# A minibinder against molybdopterin oxidoreductase

The target is a molybdopterin oxidoreductase, or possibly one domain of it: MEKRELTCIVCPNGCHLVVEVEGKEIVNISGYECKRGLKYAEDEIIMPKRTLTTTVKAEGGHLPVVSVRTKEPIPKELLNKAVYELSRITVKPPINVGDVIVKNILSTGVDVIATRALYSK

The starting design is a 92-residue minibinder: MTLEELLKNPEKFAEEIFGGDKELMKELLKLPNVVFVLGPEYGDDIEVHVPRTKEEGRAILMIMAENILEAAKDPNFKYDYIEIIFEEEFFQ

Structure prediction before any mutation:
Amino acid sequence: MEKRELTCIVCPNGCHLVVEVEGKEIVNISGYECKRGLKYAEDEIIMPKRTLTTTVKAEGGHLPVVSVRTKEPIPKELLNKAVYELSRITVKPPINVGDVIVKNILSTGVDVIATRALYSK
Amino acid sequence: MTLEELLKNPEKFAEEIFGGDKELMKELLKLPNVVFVLGPEYGDDIEVHVPRTKEEGRAILMIMAENILEAAKDPNFKYDYIEIIFEEEFFQ
């Protein structure tokens, strides 16, 4: 049995959460004071999420690629598919930091945005 | 995770980075070049680049160098692992 300790970031009290895990299964969650804290603990253990940074092909830009990232973390299990999907996209300048390159990547509700500007040649 | 650890335990790498789908990981690794960068909170941030041409590879290296320089200026920033995987022929 493994214990994972978290600080709840969705609760104003900053609850100290303890999640007991056996393999991939949650055995117990304690320290939460509300449903949001419970949900937060479950999400961090059962569906780990990651912010993905990658590059997308660009045509006609001062660089042949533009740096992008997911605006929010996405499920870890979708990272490979996200990289694959983004590797097949081509964009054109001008691109500004924060521009949405892909909306709702893999139906996650998360947009992929540019992290660097791309200028025309 | 180091390159040696990755080569010995692809299933563990798949579980840590790609949610345990080692078949999709094998498919990704068939691409000519893949670059992985793990952030300071292991598994919280991931950087993956797939250069398809020498020009893209050079641009990606320049972008990564700028990111590393910015990280070096931050005394609180920690990288646990940086791995770059390129097929030798990509840069010929």

The site on the target has three parts. The strand residues T51, L52, T53, T54 and T55, flanked by K49, R50 and K57, offer backbone groups and threonine hydroxyls for hydrogen bonding. A helix presents L79, N80, V83, Y84 and S87, a mixture of nonpolar and polar side chains. A further patch comprises P64, V65, S67 and the positively charged R116.

All structures and binding changes described here are a computational model's predictions, not experimental observations. Each round makes one or more substitutions in the binder and compares the variant with the reference, meaning the best design so far. The first reference is the starting design, which cannot be placed on the target with confidence, so its residues have no dependable contacts.

## The binder's second strand and fourth helix

Round 1 makes D45Y/V48Y/H49T in the binder's second strand, adding two large rings and exchanging histidine for a small hydroxyl side chain. The variant is predicted to bind worse. Its placement is also uncertain, and the loss cannot be assigned to any one substitution.

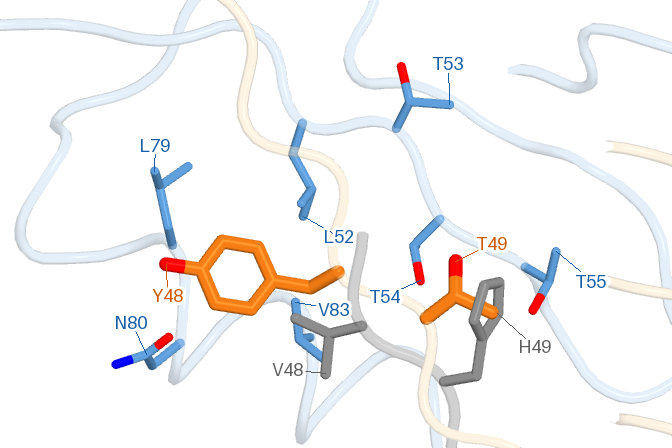
V48Y/H49T beside target L52 to T55, L79, N80 and V83, with old side chains gray, new ones orange and target residues blue. Only one of the repeated predictions is pictured each time, with dashes for its possible hydrogen bonds; some don't hold up in repeat predictions, and the text doesn't count them.

Round 2 changes only the strand histidine, with H49L. This is a poorer predicted binder, again without a reliable pose. Leucine cannot make side-chain hydrogen bonds as histidine can, which is a possible reason, though no contacts confirm it.

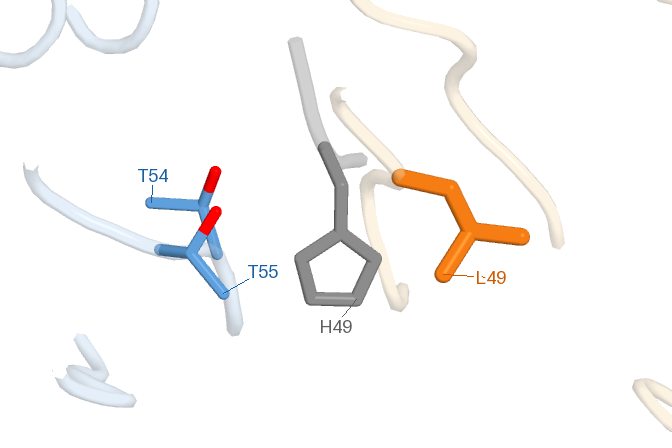
H49L with target T54 and T55.

In round 3, I46V/H49I/N67E shortens one strand side chain, makes another nonpolar and adds a negative charge to the fourth helix. The combination is predicted to be damaging. No dependable complex emerges, and the three effects cannot be separated.

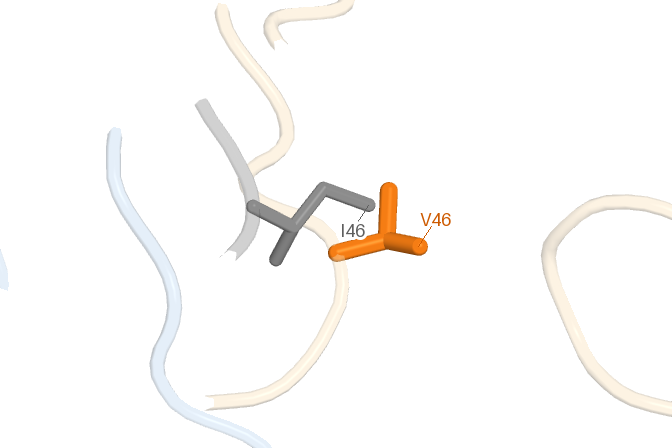
I46V, with the old binder overlaid on the new pose and no target residue near enough to draw.

Round 4 tries I63E, putting a carboxylate in place of a hydrophobic side chain on the fourth helix. The design is predicted to bind worse. Lost nonpolar packing could be responsible, but the pose is too doubtful to tell.

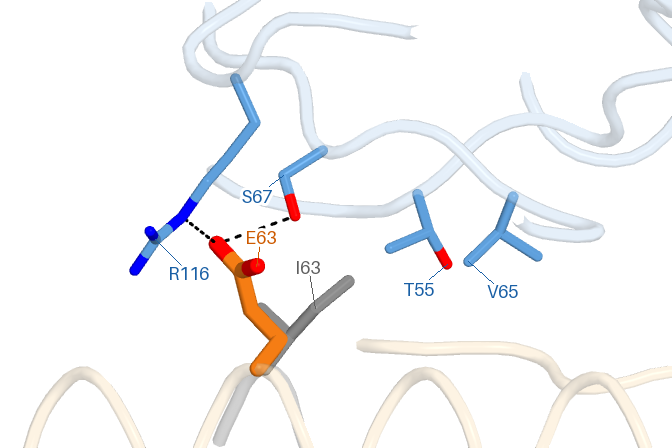
I63E with target T55, V65, S67 and R116.

Round 5, F18L/H49V/I63F, removes a ring from the second helix, puts valine in the strand and adds a ring to the fourth helix. The result is a poorer predicted binder with no settled placement. Binder position 63 stays hydrophobic here, but the accompanying substitutions obscure whether phenylalanine suits it.

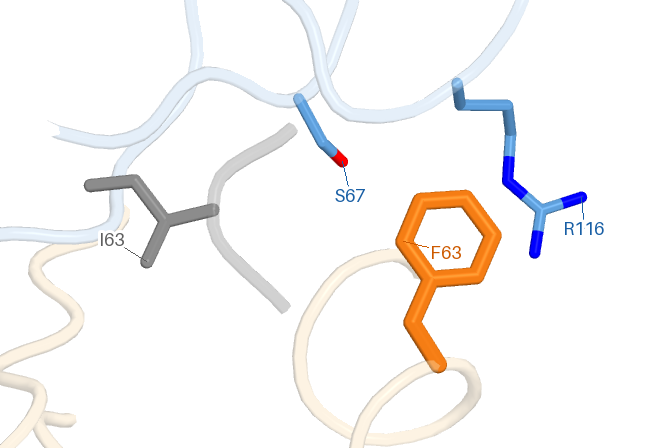
I63F near target S67 and R116, with the old binder overlaid on the new pose.

Round 6 stays within the fourth helix, where E55D/I60L/E66Q shortens one acid, reshapes a hydrophobic side chain and neutralizes another acid. Together these are predicted to be damaging. There are no trustworthy contacts to explain why, but conservative substitutions evidently need not be harmless.

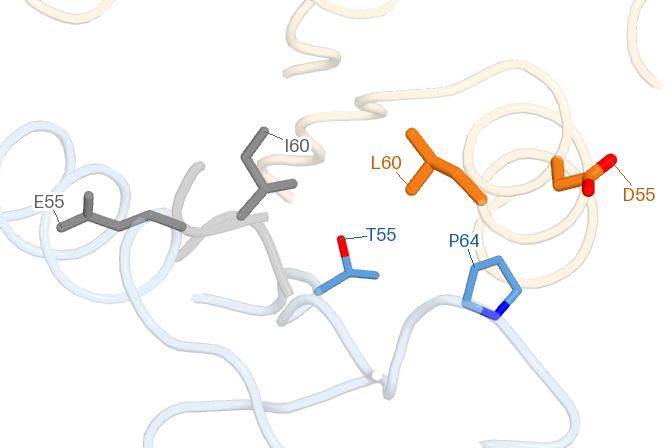
E55D/I60L near target T55 and P64, with the old binder superposed on the new pose.

## The strand, its preceding loop and the helix

Round 7 makes G43Y in the loop leading into the binder's second strand, replacing flexible glycine with a bulky aromatic residue. It is predicted to be tolerated, with binding about the same. The pose remains unresolved, and the tyrosine is not carried forward.

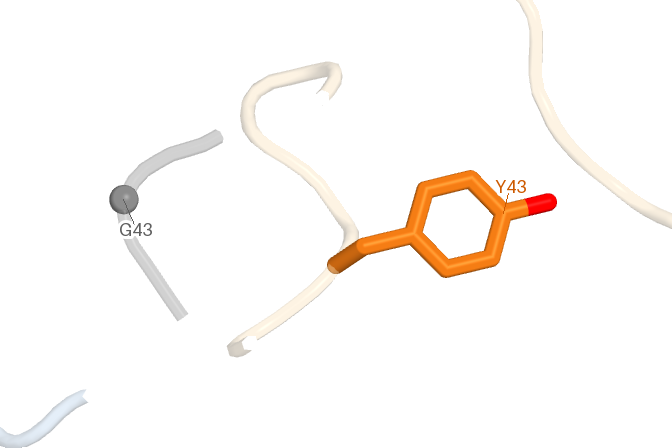
G43Y, with the old binder superposed on the new pose and no target residue within drawing range.

Round 8 returns to the helix isoleucine with I63S. The variant is predicted to bind worse and has no reliable placement. Serine and glutamate have now each lost ground alone at this position, suggesting that removing isoleucine's nonpolar bulk matters more than the charge of its replacement.

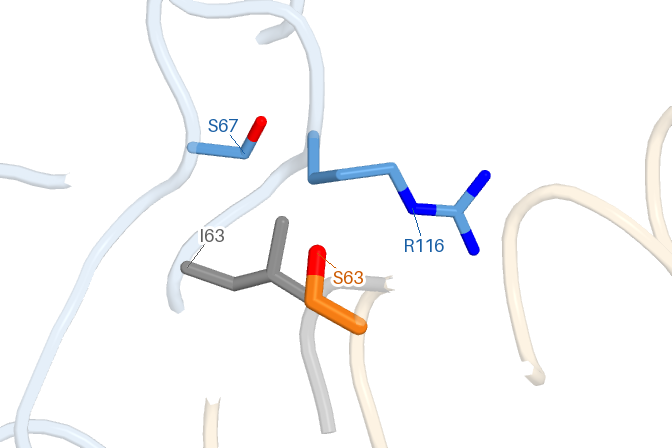
I63S near target S67 and R116, with the old binder overlaid on the new pose.

In round 9, D44G removes the acidic side chain just before the strand. Predicted binding is essentially unchanged, so the reference stays. The carboxylate appears dispensable in this background, although the complex is still poorly defined.

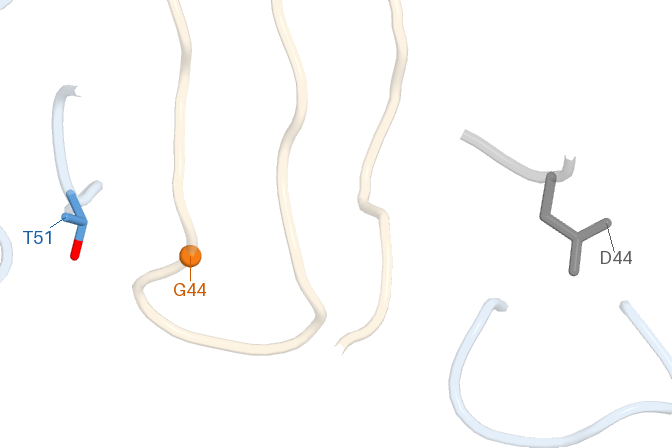
D44G beside target T51, with the old binder overlaid on the new pose.

Round 10 enlarges a strand isoleucine with I46Y. The substitution is predicted to be tolerated, without a gain, and is not kept. Tyrosine may preserve enough nonpolar surface to stand in for isoleucine, but its contacts are uncertain.

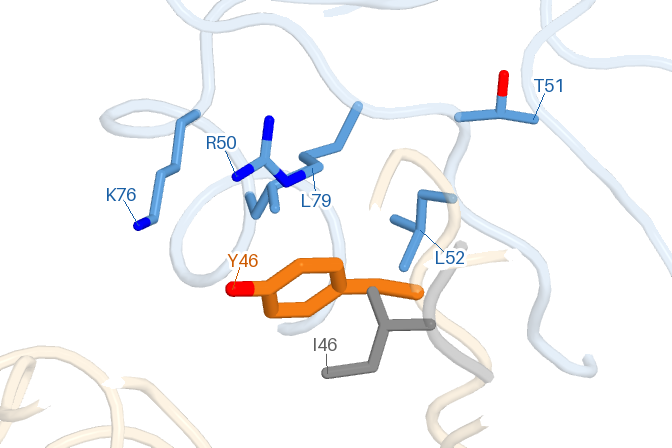
I46Y among target R50, T51, L52, K76 and L79, with the old binder superposed on the new pose.

Round 11 tests H49I without its companions from round 3. It gives a poorer predicted binder, still lacking a dependable pose. Isoleucine generally favors strands, so this result, taken with H49L, suggests that binder position 49 needs something other than strand propensity and hydrophobicity.

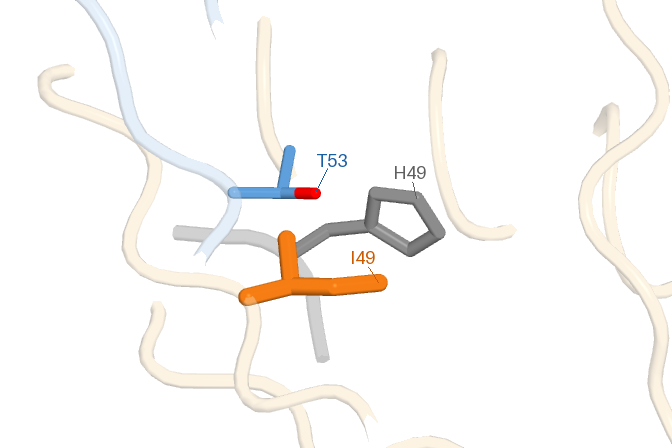
H49I beside target T53, with the old binder overlaid on the new pose.

Round 12 makes P40A, removing a proline ring from the loop ahead of the strand. The variant is predicted to bind better and becomes the reference. A40 itself makes no consistent contact with the target, yet the complex now has a defined pose. In it, binder I46 forms backbone hydrogen bonds with target T51 and T53, pairing strand with strand. The effect is probably indirect: proline restricts backbone geometry, and releasing that restriction may let the loop and strand settle against the target.

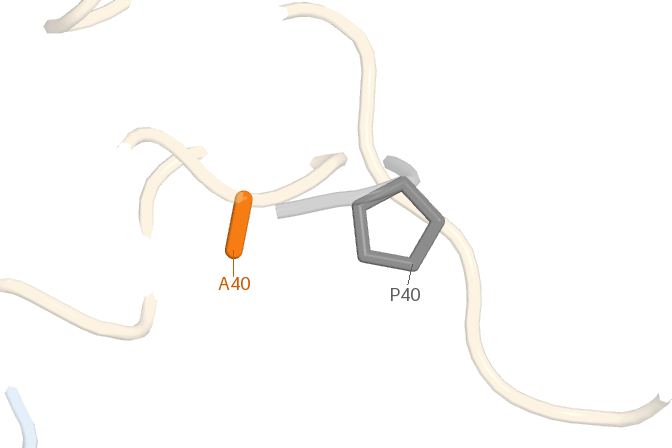
P40A, with the old binder overlaid on the new pose and no target residue near enough to draw.

## The target's P64 patch and strand edge

Round 13 applies E55R/E56L/I60F to the fourth helix of the new reference. Binder E55 rests against target P64, E56 against target P64 and V65, and I60 against target T55. The variant is predicted to bind far worse. Its placement becomes uncertain, leaving no new contacts to read. A reversed charge, a lost charge and a larger ring may together spoil the fit of this helix face, but none can be blamed individually.

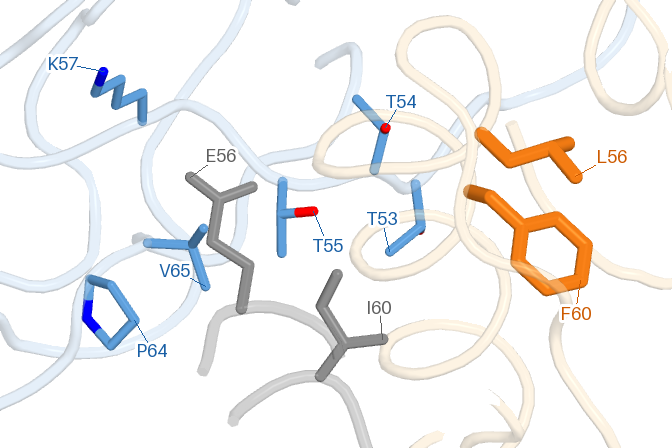
E56L/I60F near target T53 to T55, K57, P64 and V65, with the variant overlaid on the earlier design's pose.

Round 14 makes T53S at the binder's own T53, a loop residue between strand and helix with no persistent target contact. The change is predicted to be tolerated, leaving binding about level, and is not retained. Serine does not engage the target either, so the missing methyl group probably matters little.

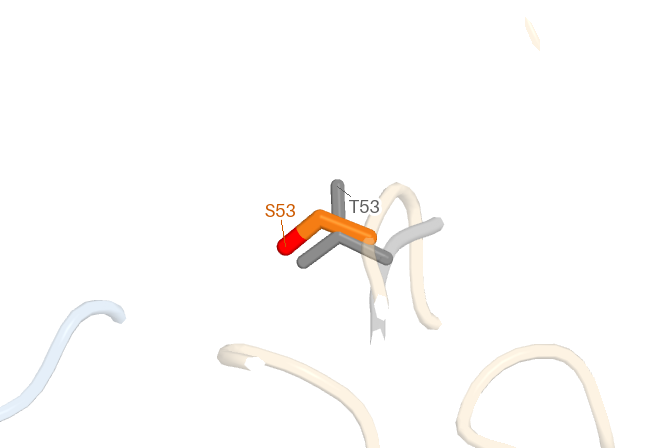
Binder T53S, with no target residue within drawing range.

Round 15 combines Y42E/I46V/I63E. In the reference, binder Y42 touches target V10, and binder I63 lies against target L63 and R116. Binder I46, besides its backbone pairing, nestles against target R50 and L79. The set is predicted to be damaging, and the defined pose is lost. All three substitutions remove nonpolar surface from a contact, which offers a plausible reason. I63E was also unfavorable alone, though in the starting background, so its share here is unknown.

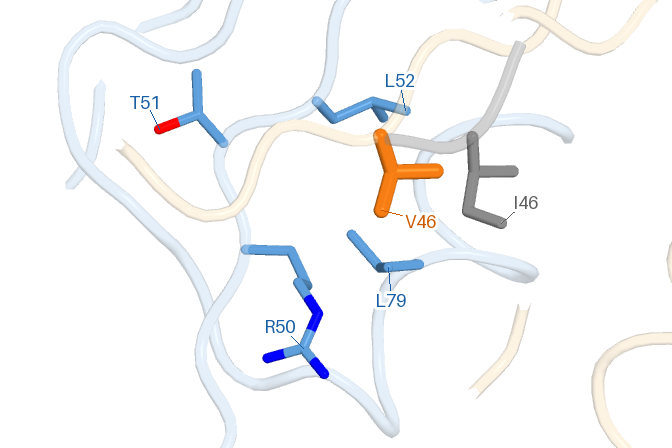
I46V with target R50, T51, L52 and L79.

Round 16 makes D45S in the strand, where the aspartate hydrogen-bonds to target T51. This is a poorer predicted binder. Serine only grazes target R50 and T51, and the binder shifts, bringing its F18 against target N80 and its L24 against target N80 and Y84. The aspartate's hydrogen bond may help position this end of the strand, and the added packing apparently does not compensate for its loss.

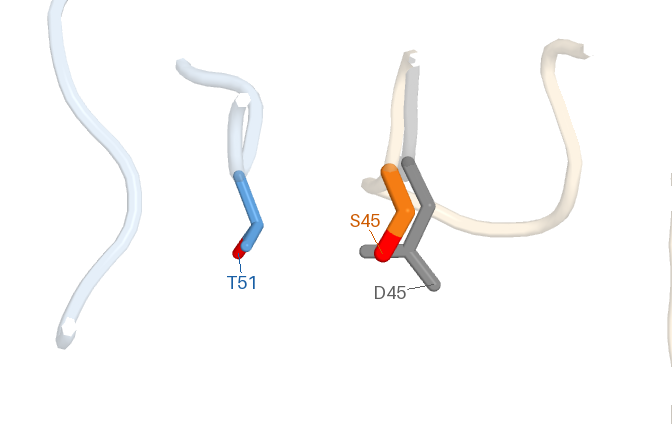
D45S beside target T51.

## Around target R116, T55 and P64

Round 17 makes N67D on the fourth helix, where the asparagine hydrogen-bonds to target R116. The substitution is predicted to be advantageous, and it joins P40A in the reference. Aspartate has nearly the same shape as asparagine but carries a negative charge, and the contact becomes a salt bridge, the likely source of the gain. Elsewhere, binder F90 gains a backbone hydrogen bond to target N80, and binder F91 settles against target V83.

Round 3 also put an acid at this position. That was the longer glutamate, however, in a design without P40A and alongside the unfavorable H49I, so it was no clean test of charge.

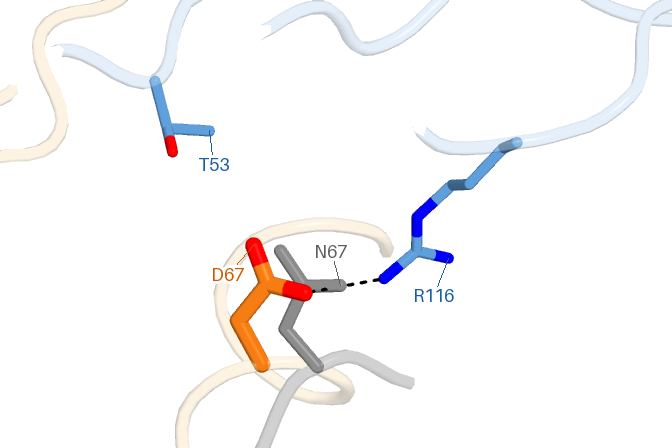
N67D with target T53 and R116.

Round 18 introduces H49N/E55K/G57K. Binder H49 lies across target T53, T54 and T55, hydrogen-bonding to both the backbone and the side chain of T55. On the binder's helix, E55 now only brushes target P64, and G57 has no lasting target contact. The variant is predicted to bind far better, and all three substitutions enter the reference.

Binder N49 keeps the hydrogen bonding to target T55 but gives up histidine's packing. Binder K55 still only brushes target P64, binder K57 finds no steady partner, and binder G43 loses a backbone hydrogen bond to target R50. These contacts do not explain so large a gain. Asparagine may satisfy target T55 with less bulk, using hydrogen bonds that leucine, isoleucine and valine side chains cannot make and that threonine may be too short to reproduce. Replacing glycine may also stabilize the helix, and the lysines alter the binder's overall charge. No variant separates these possibilities.

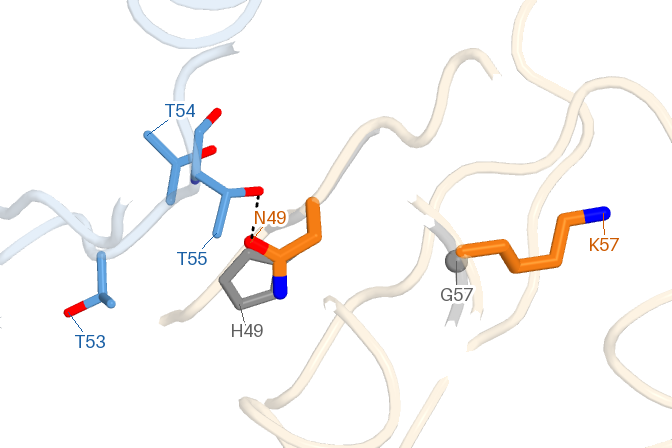
H49N/G57K with target T53, T54 and T55.

Round 19 makes A59H on the fourth helix, where the alanine's methyl group sits against target P64. The result is a far poorer predicted binder, and the reference stands. Histidine still touches target P64 and also reaches target L63. The likely explanation is that the ring crowds a close approach or buries polar atoms without partners, so touching more residues need not mean fitting better.

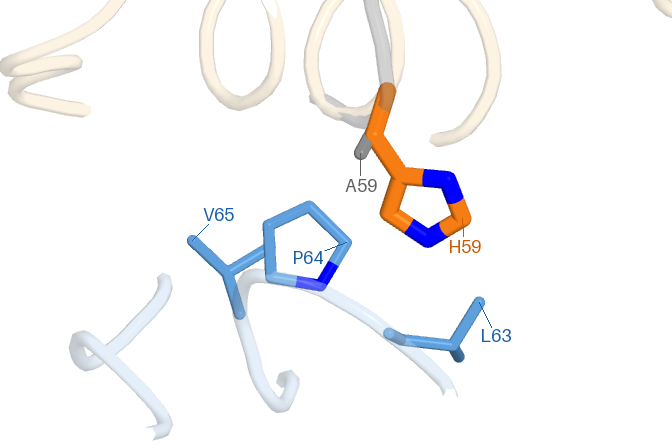
A59H with target L63, P64 and V65.

## The interface as a whole

The best design overall comes from round 18. It carries P40A/H49N/E55K/G57K/N67D, has a confidently modelled interface and is predicted to bind far better than the start.

Its sequence is: MTLEELLKNPEKFAEEIFGGDKELMKELLKLPNVVFVLGAEYGDDIEVNVPRTKKEKRAILMIMAEDILEAAKDPNFKYDYIEIIFEEEFFQ

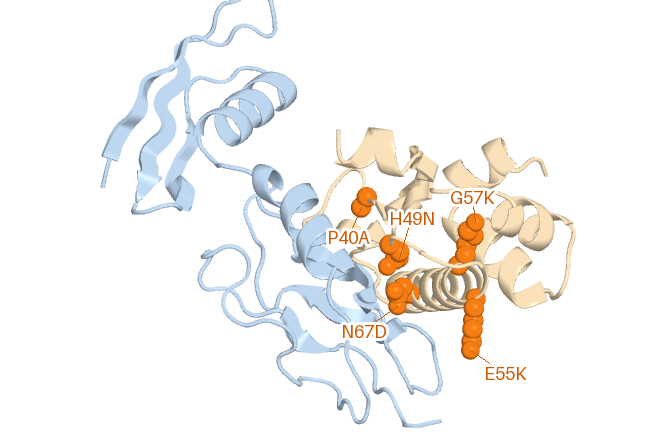
The whole final complex, with the target pale blue, the binder pale orange and side chains that differ from the start as orange spheres.

The predictions favor a binder that pairs a strand with the target's threonine-rich strand. Binder D44, I46 and V48 supply backbone hydrogen bonds along target T51 to T54, while the nonpolar side chains of I46 and V48 together cover target L52, L79 and V83. At binder position 49, the favored design has a compact polar side chain that hydrogen-bonds to target T55. Ahead of these contacts, alanine is preferred to proline at binder position 40, and aspartate to serine at 45.

On the binder's fourth helix, the predictions favor acids facing target R116, with both E66 and D67 forming salt bridges. They also favor a small residue at position 59 against target P64, and keeping isoleucine at 63. Binder E56 and I60 complete this face against target P64, V65 and T55. The target's helix is met by binder F90 and F91 around N80, V83 and Y84, and by binder V50 and R52 at S87, although no round tests these binder positions.

The changes to avoid, according to the predictions, are aliphatic side chains at binder position 49, histidine-like bulk at 59, serine or glutamate at 63, and wholesale alteration of the helix face that meets target P64 and T55.